Client: The target is sirohydrochlorin chelatase from Campylobacterales: MDKKIGIILVAHGSKHKKSNDEFIQLCDSIRVENLDKFDFIEHAFLEFEEPTIEMAIKSVHERSIDNVSVYPYFLNSGKHVSVDLPFIISEVETLYPSMKIELLNHFGSSKSILSIISSDLEAVL

The starting nanobody, numbered sequentially along its chain, is: QVQLVESGGGLVQAGGSLRLSCAASGFTISNALLAWYRQAPGKEREWVAAILRVGGELKYADSVKGRFTISRDNAKNTVYLQMNSLKPEDTAVYYCYVLTYGTYWGQGTQVTVSA

The predicted pose of the binder on its target:
Amino acid sequence: MDKKIGIILVAHGSKHKKSNDEFIQLCDSIRVENLDKFDFIEHAFLEFEEPTIEMAIKSVHERSIDNVSVYPYFLNSGKHVSVDLPFIISEVETLYPSMKIELLNHFGSSKSILSIISSDLEAVL
Amino acid sequence: QVQLVESGGGLVQAGGSLRLSCAASGFTISNALLAWYRQAPGKEREWVAAILRVGGELKYADSVKGRFTISRDNAKNTVYLQMNSLKPEDTAVYYCYVLTYGTYWGQGTQVTVSA
């Protein structure tokens, strides 16, 4: 039986459209290259722009996907990563008790961050 | 009500060309993420090409770069895949994929490339 897996990529969101567009473009690039591996990949924002995290999870639920992982596109373990996201997820789990929602480690905690920054700094030489 | 209909598949000799079409009805494609995928027998479905929602950027899998071109015609509400210099390895069922607020897949069109 096929296990259906949903991914939600989350950013803070901004009133500045260019910032949101940059995130959407990154997420679309990730989506097209990974739909062979995951049944659903969608972006969401904490504030200022749609879809919200609840809207994105509703979309996962409507597709009969009960296993979803939330990936925080944040650099540091600030209030949003350590408090706001866990709280929002716990509230959404109340609305959709059949769903298993996993909060992944944030982008900035990736082991690859050092390599990315080091590689980018090489351009200065 | 909402439909994606692929066409243009068939049998072609290696080195030949085909143009796939995917006509959408029930929504407009102008603001959608558009993509083509393919699945060969016994293999996982793989991404081929895309037009991204923001800025209309074109992206291609490494295996098809320089040979395939994705495009759209908003007036005909249709996305295309021009496939040139076809190889036997390109043999697969090709699927149209459209993301708006909903996700839509076509039924697929068979492309067979003979040696």
């Amino acid at each position: 039986m096929d296990k259906k897996i949903g991914i939600i990529l989350v950013a803070h969101g901004s009133k500045h459209k260019k910032s949101n567009d940059e995130f959407i473009q990154l997420c679309d690039s990730i989506r097209v290259e990974n739909l062979d591996k995951f049944d659903f990949i969608e972006h969401a924002f904490l504030e200022f722009e749609e879809p919200t995290i609840e809207m994105a999870i509703k979309s996962v639920h409507e597709r009969s996907i009960d296993n979803v992982s939330v990936y925080p596109y944040f650099l540091n373990s600030g209030k949003h990563v350590s408090v706001d996201l866990p709280f929002i997820i716990s509230e959404v789990e109340t609305l959709y008790p059949s769903m298993k929602i996993e909060l992944l480690n944030h982008f900035g905690s990736s082991k690859s961050i050092l390599s990315i920054i080091s590689s980018d700094l090489e351009a200065v030489l | 009500q909402v439909q994606l209909v692929e066409s243009g598949g068939g049998l072609v000799q290696a080195g030949g060309s085909l143009r796939l079409s995917c006509a959408a009805s029930g929504f407009t494609i102008s603001n959608a993420l558009l993509a083509w995928y393919r699945q060969a027998p016994g293999k996982e479905r793989e991404w081929v090409a895309a037009i991204l929602r923001v800025g209309g950027e074109l992206k291609y899998a490494d295996s098809v770069k320089g040979r395939f071109t994705i495009s759209r015609d908003n007036a005909k509400n249709t996305v295309y895949l021009q496939m040139n210099s076809l190889k036997p390895e390109d043999t697969a069922v090709y699927y149209c994929y459209v993301l708006t607020y909903g996700t839509y897949w076509g039924q697929g069109t068979q492309v067979t490339v003979s040696a």

Consultant: All structures and effects of sequence changes here are inferred from computer predictions, not measured.

Client: The binder's Leu99, in CDR3, packs against target Arg31. Would Leu99Tyr make the complex more or less stable?

Consultant: About equally stable, by prediction, so the parent sequence stays. Tyrosine keeps the Arg31 contact and hydrogen-bonds to target Glu42, without evident benefit.

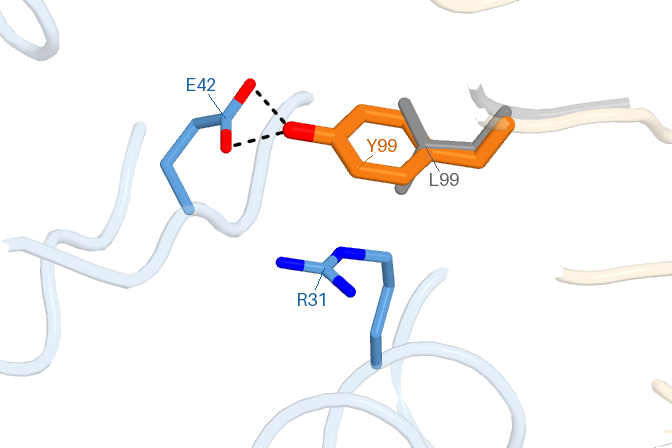
Leu99Tyr beside target Arg31 and Glu42, with the old side chain gray, the new orange and target residues blue. These views use one predicted model apiece and draw its polar contacts as dashes; the text follows the consensus of the predictions, so the two can differ.

Client: Arg53 in CDR2 forms a salt bridge with target Asp28 but sits near the target's like-charged Arg31. Gly102 in CDR3 grazes target Arg63. Do Arg53Trp and Gly102Lys make a weaker binder?

Consultant: Yes, predicted weaker, with no reliable placement on the target. Tryptophan cannot form the salt bridge, and lysine may repel Arg63; either could be responsible.

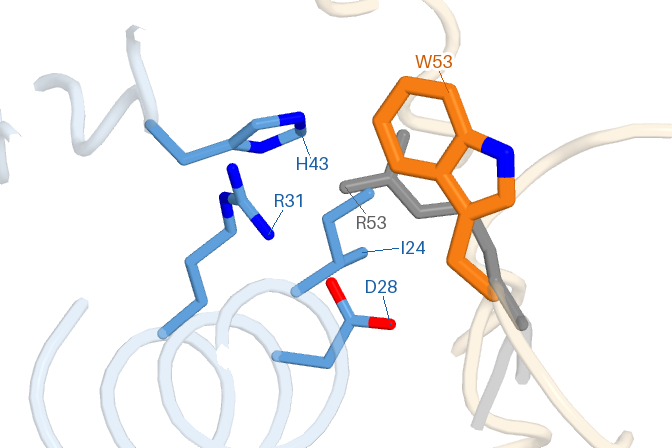
Arg53Trp with target Asp28, Arg31 and His43.

Client: Leu33 in CDR1 rests on the target's helical Asp28, Arg31 and Val32. Does Leu33Phe help or hurt, combined with Arg53Val at the Asp28 salt bridge?

Consultant: The pair is predicted to hurt, leaving the binding arrangement uncertain. Valine removes the charge, and the aromatic ring may crowd the helix.

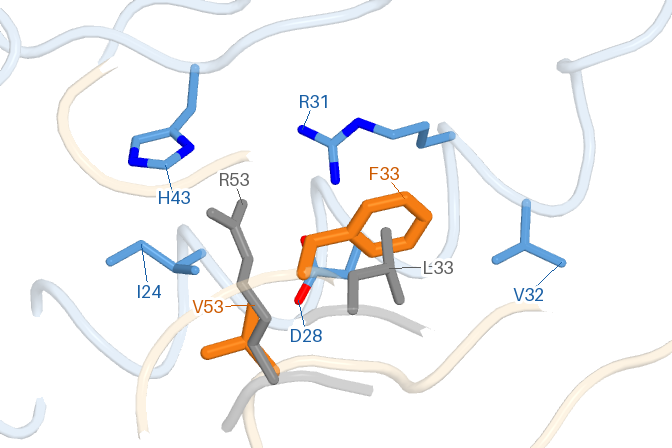
Arg53Val and Leu33Phe with target Asp28, Arg31 and Val32.

Client: In which direction does Leu33Trp alone, against those same three residues, push binding?

Consultant: Downward, in the prediction, and no convincing complex emerges. Tryptophan is probably too bulky for leucine's space.

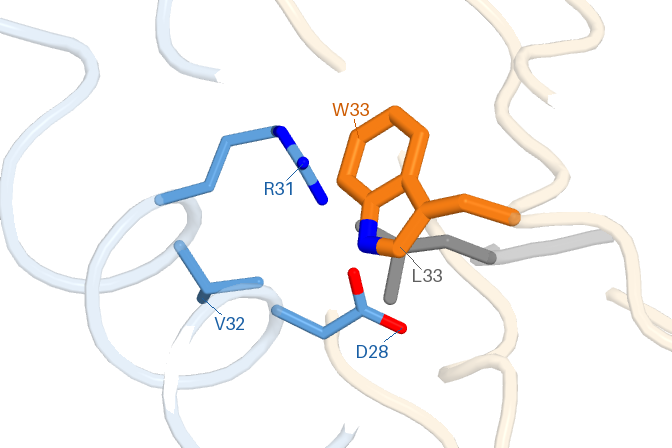
Leu33Trp with target Asp28, Arg31 and Val32.

Client: Tyr101 in CDR3 just brushes target Arg63. Would Tyr101Arg leave the complex more or less stable?

Consultant: Predicted stability is about equal, so the parent sequence stands. Arginine finds no lasting target contact, suggesting neither side chain contributes much.

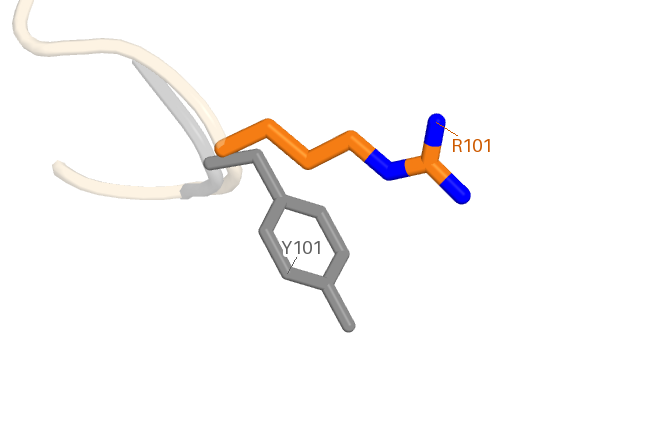
Tyr101Arg, with no target residue near enough to draw.

Client: Val54 in CDR2 touches target Asp21 and Ile24, and Leu99 meets target Arg31. Do Val54Thr and Leu99Ile weaken binding?

Consultant: Yes, the variant is predicted to be weaker and has no dependable pose. Threonine adds polarity beside Ile24, and isoleucine branches closer to the backbone, but their effects cannot be separated.

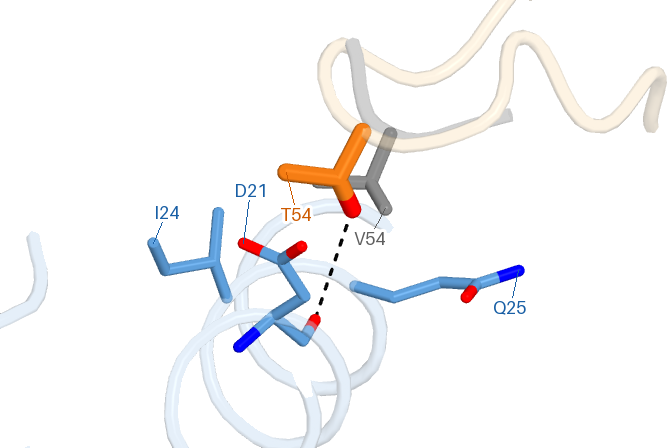
Val54Thr with target Asp21, Ile24 and Gln25.

Client: Does Leu99Tyr, at target Arg31, help or hurt when paired with Tyr101Gly, at the edge of target Arg63?

Consultant: It helps, by prediction, and this variant becomes the parent sequence. Tyr99 packs against target Arg31 and Phe40, Gly101's backbone hydrogen-bonds to Arg63, and framework Trp105 gains contact with target Leu35. Since Leu99Tyr alone is neutral, glycine seems to matter, perhaps by letting the loop settle closer, though it may need Tyr99.

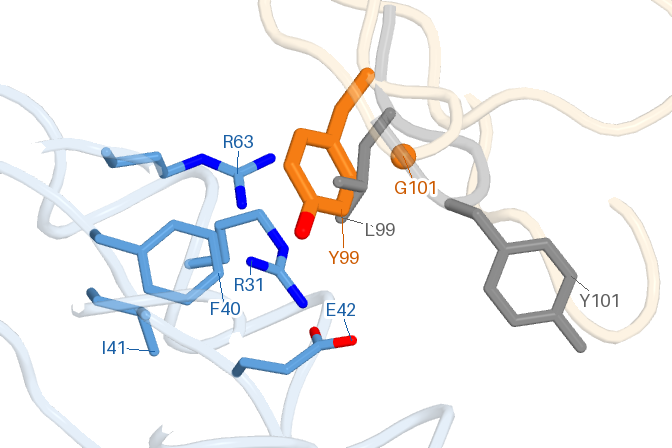
Leu99Tyr and Tyr101Gly with target Arg31, Phe40, Glu42 and Arg63.

Client: Arg53 still pairs with target Asp28. Which way does Arg53His push binding?

Consultant: Sharply downward, the prediction says, with no trustworthy pose. Histidine is shorter and mostly uncharged, so it probably cannot maintain the salt bridge.

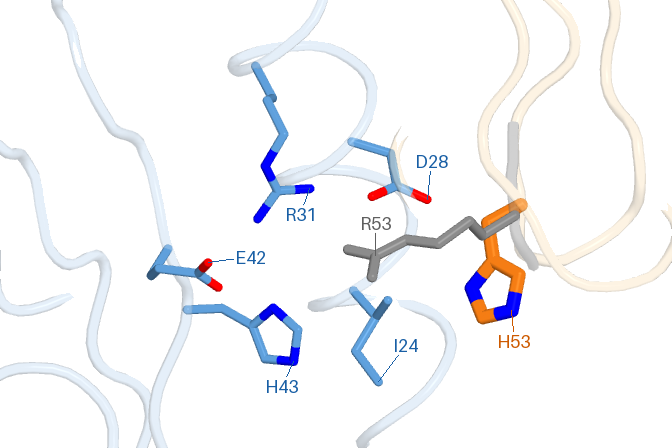
Arg53His with target Asp28, Arg31 and Glu42.

Client: Leu52 in CDR2 lies against target Gln25 and Asp28, and Tyr97 in CDR3 against target Leu35. Would Leu52Val with Tyr97Phe give a more or less stable complex?

Consultant: Much less stable, as modelled, with the binder's placement unresolved. Valine shortens the reach to the helix and phenylalanine lacks the hydroxyl; either loss might matter.

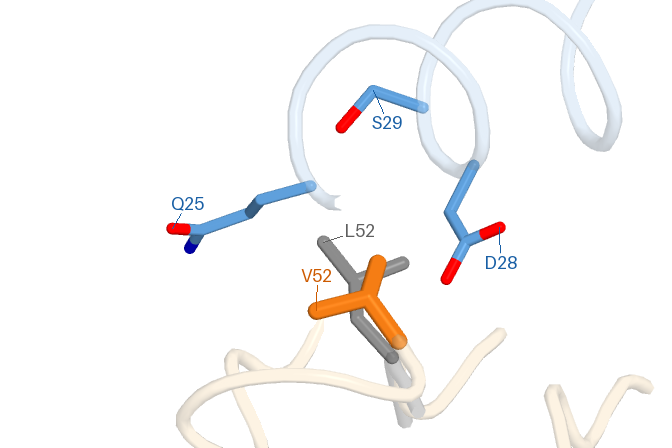
Leu52Val with target Gln25, Asp28 and Ser29.

Client: Arg53 pairs with target Asp28, while Tyr99 covers target Arg31 and Phe40. Do Arg53Ile and Tyr99Ile make a weaker binder?

Consultant: Yes, predicted far weaker, without a credible pose. The variant gives up both a charge and an aromatic ring, so the cause is ambiguous.

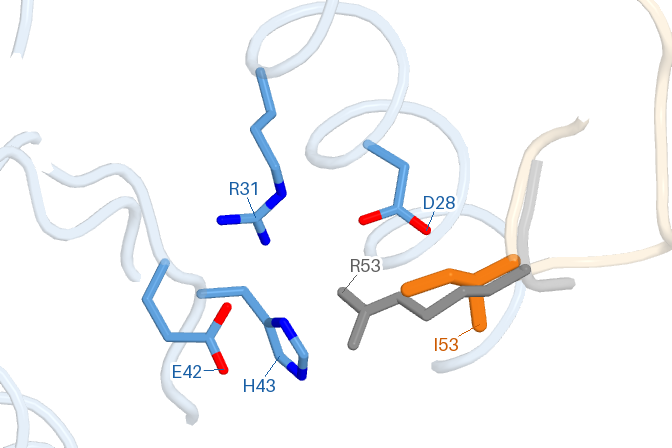
Arg53Ile, overlaid on the parent's pose, with target Asp28, Arg31 and Glu42.

Client: Does Leu33Phe, against target Asp28, Arg31 and Val32, help or hurt alongside Gly102Asp, near target Arg63?

Consultant: Predicted binding suffers badly, and no clear pose remains. Aspartate could in principle attract Arg63, so I suspect the phenylalanine, given tryptophan's result at 33, but neither change is isolated.

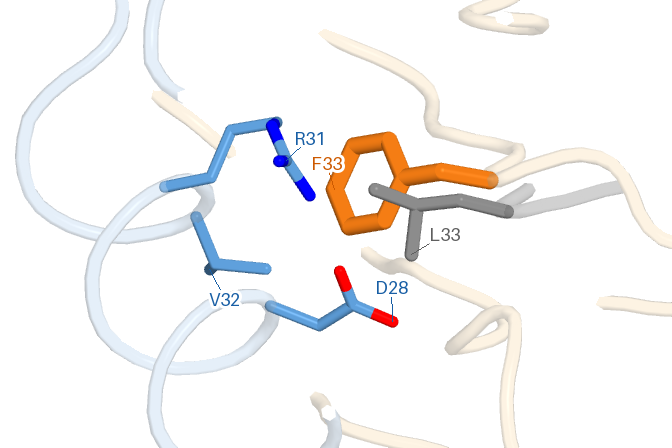
Leu33Phe with target Asp28, Arg31 and Val32.

Client: Where does Arg53Ile alone, at the salt bridge to target Asp28, send binding?

Consultant: Steeply downward, by prediction, again without a settled pose. This change suffices to explain the earlier double isoleucine result, and suggests that pairing with Asp28 outweighs any repulsion from target Arg31.

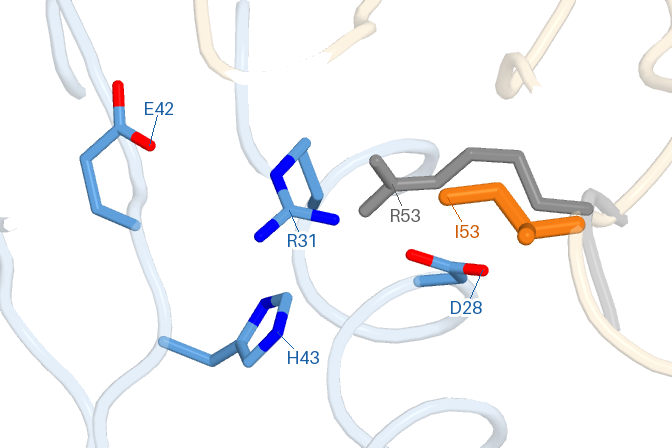
Arg53Ile with target Asp28, Arg31, Glu42 and His43.

Client: Gly102 hardly reaches target Arg63. With Gly102Glu, is the complex more or less stable?

Consultant: Much more stable, as computed, making this the parent sequence. Glu102 forms a salt bridge with Arg63, the likely reason. Elsewhere, framework Arg45 pairs with target Asp36, and the binder's like-charged Glu44 no longer sits near it. Val54 gains packing and a backbone hydrogen bond with target Gln25, while the binder's Glu57 loses its bond to that residue.

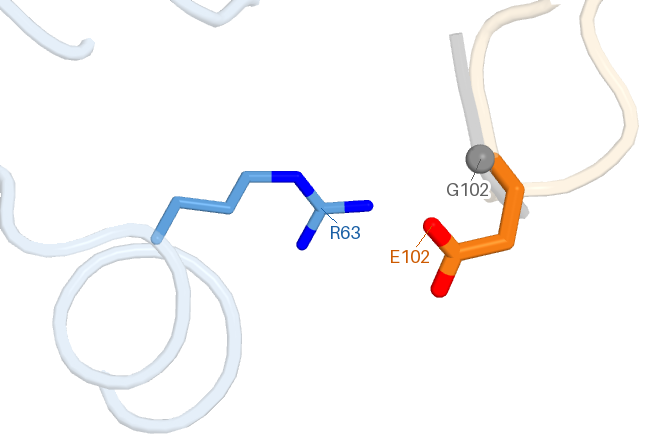
Gly102Glu with target Arg63.

Client: Tyr99 now touches target Arg31 and Phe40 and hydrogen-bonds to Glu42, while Glu102 pairs with target Arg63. Do Tyr99Ser and Glu102Gly weaken binding?

Consultant: Yes, greatly, in the prediction, and the pose becomes unreliable. Glycine undoes the preceding gain, and serine probably cannot replace the ring's packing, though its share is unknown.

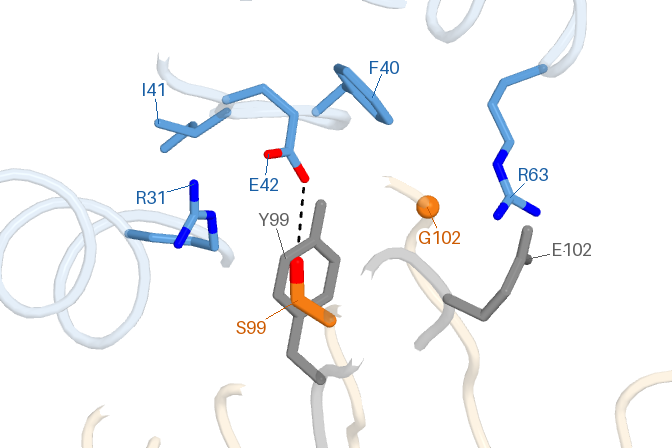
Tyr99Ser and Glu102Gly with target Arg31, Phe40, Glu42 and Arg63.

Client: Leu33 contacts target Asp28 and Val32, and Ala50 in CDR2 also meets Val32. Does Leu33Phe with Ala50Arg help or hurt?

Consultant: It is expected to hurt considerably, with no well-defined complex. Both changes add bulk around Val32, and arginine brings charge to a hydrophobic contact.

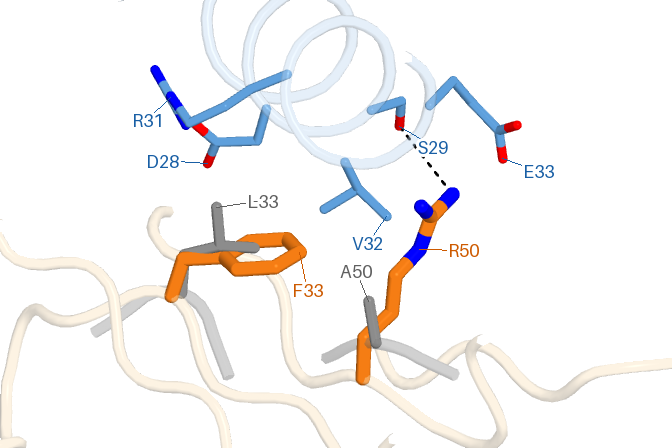
Leu33Phe and Ala50Arg with target Asp28, Arg31, Val32 and Glu33.

Client: With Leu33 on target Asp28 and Val32, and Leu52 on target Gln25 and Asp28, which way do Leu33Met and Leu52Ile push binding?

Consultant: Far downward, by prediction. Yet both keep their partners, Met33 also reaches target Arg31, and Arg53 gains a backbone hydrogen bond with Asp28. The contacts do not explain this drop.

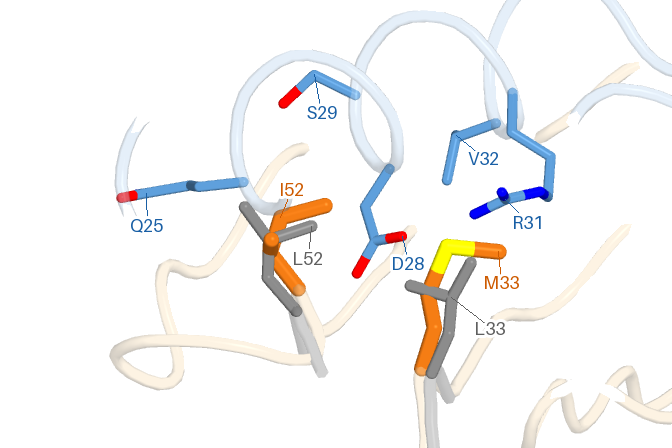
Leu33Met and Leu52Ile with target Gln25, Asp28, Arg31 and Val32.

Client: Would Leu52Ala alone, facing target Gln25 and Asp28, make the complex more or less stable?

Consultant: Less stable, as predicted. Alanine loses Asp28 and only skims Gln25, suggesting that leucine's packing against the helix matters.

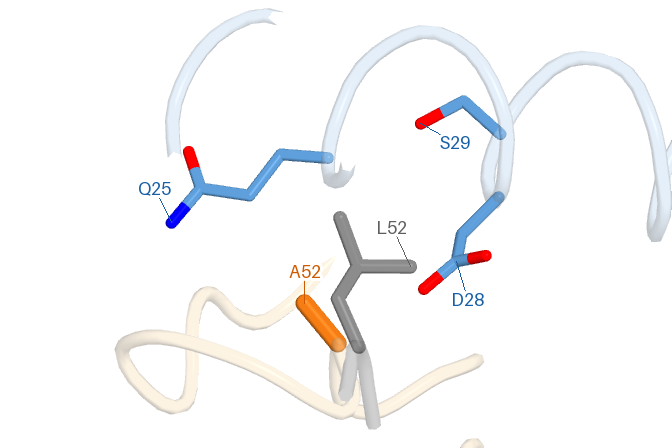
Leu52Ala with target Gln25, Asp28 and Ser29.

Client: Val54 packs against target Asp21, Ile24 and Gln25, with a backbone hydrogen bond to Gln25, which Glu57 in CDR2 barely reaches. Do Val54Gly and Glu57His make a weaker binder?

Consultant: Not weaker; predicted stronger, in fact, and both are kept. Gly54 loses the packing but retains the backbone bond, His57 remains marginal, and Arg53 gains a backbone bond with target Asp28. Glycine may relax the loop, or removing glutamate may suit this acidic helix; neither can take sole credit.

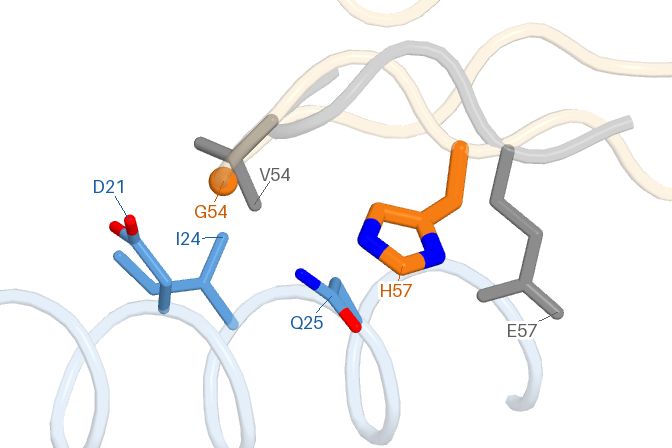
Val54Gly and Glu57His with target Asp21, Ile24 and Gln25.

Client: Which design is best overall?

Consultant: That variant, carrying Val54Gly, Glu57His, Leu99Tyr, Tyr101Gly and Gly102Glu. It has a confidently modelled interface and is predicted to bind far better than the start: QVQLVESGGGLVQAGGSLRLSCAASGFTISNALLAWYRQAPGKEREWVAAILRGGGHLKYADSVKGRFTISRDNAKNTVYLQMNSLKPEDTAVYYCYVYTGETYWGQGTQVTVSA

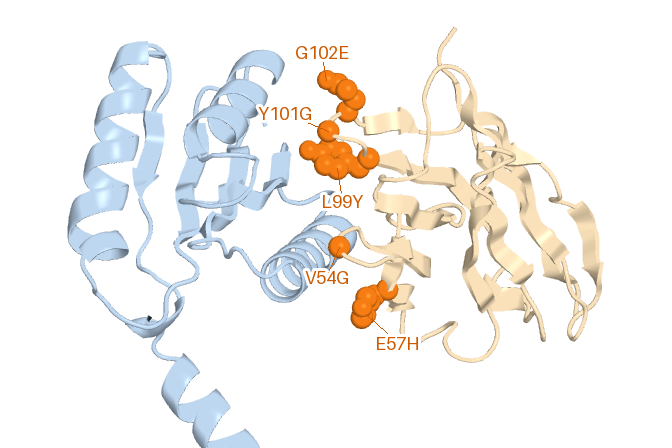
The final complex, with the target pale blue, the binder pale orange and changed side chains as orange spheres.

Client: What does this target want from a binder?

Consultant: The predictions favor close packing along its helix from Gln25 to Glu33, supported by complementary charges. On the binder, that means leucines at 33 and 52, and arginine at 53, which ends up pairing with target Asp28 and Glu42. Framework Tyr37 and Trp47 meet target Val32, while Tyr37, Tyr97 and Trp105 cover target Leu35. Arg45 and Lys59 pair with target Asp36 and Glu33, respectively.

In CDR3, the predictions favor tyrosine at 99 together with glycine at 101, and glutamate at 102. Glutamate gives the clearest single gain, although its salt bridge to target Arg63 is not evident in the final model. In CDR2, they favor Gly54 with His57 as a pair.

They argue against replacing Arg53, putting aromatic bulk at 33 or trimming Leu52. Arginine at 50 and lysine at 102 also look risky, though each appears only alongside another change.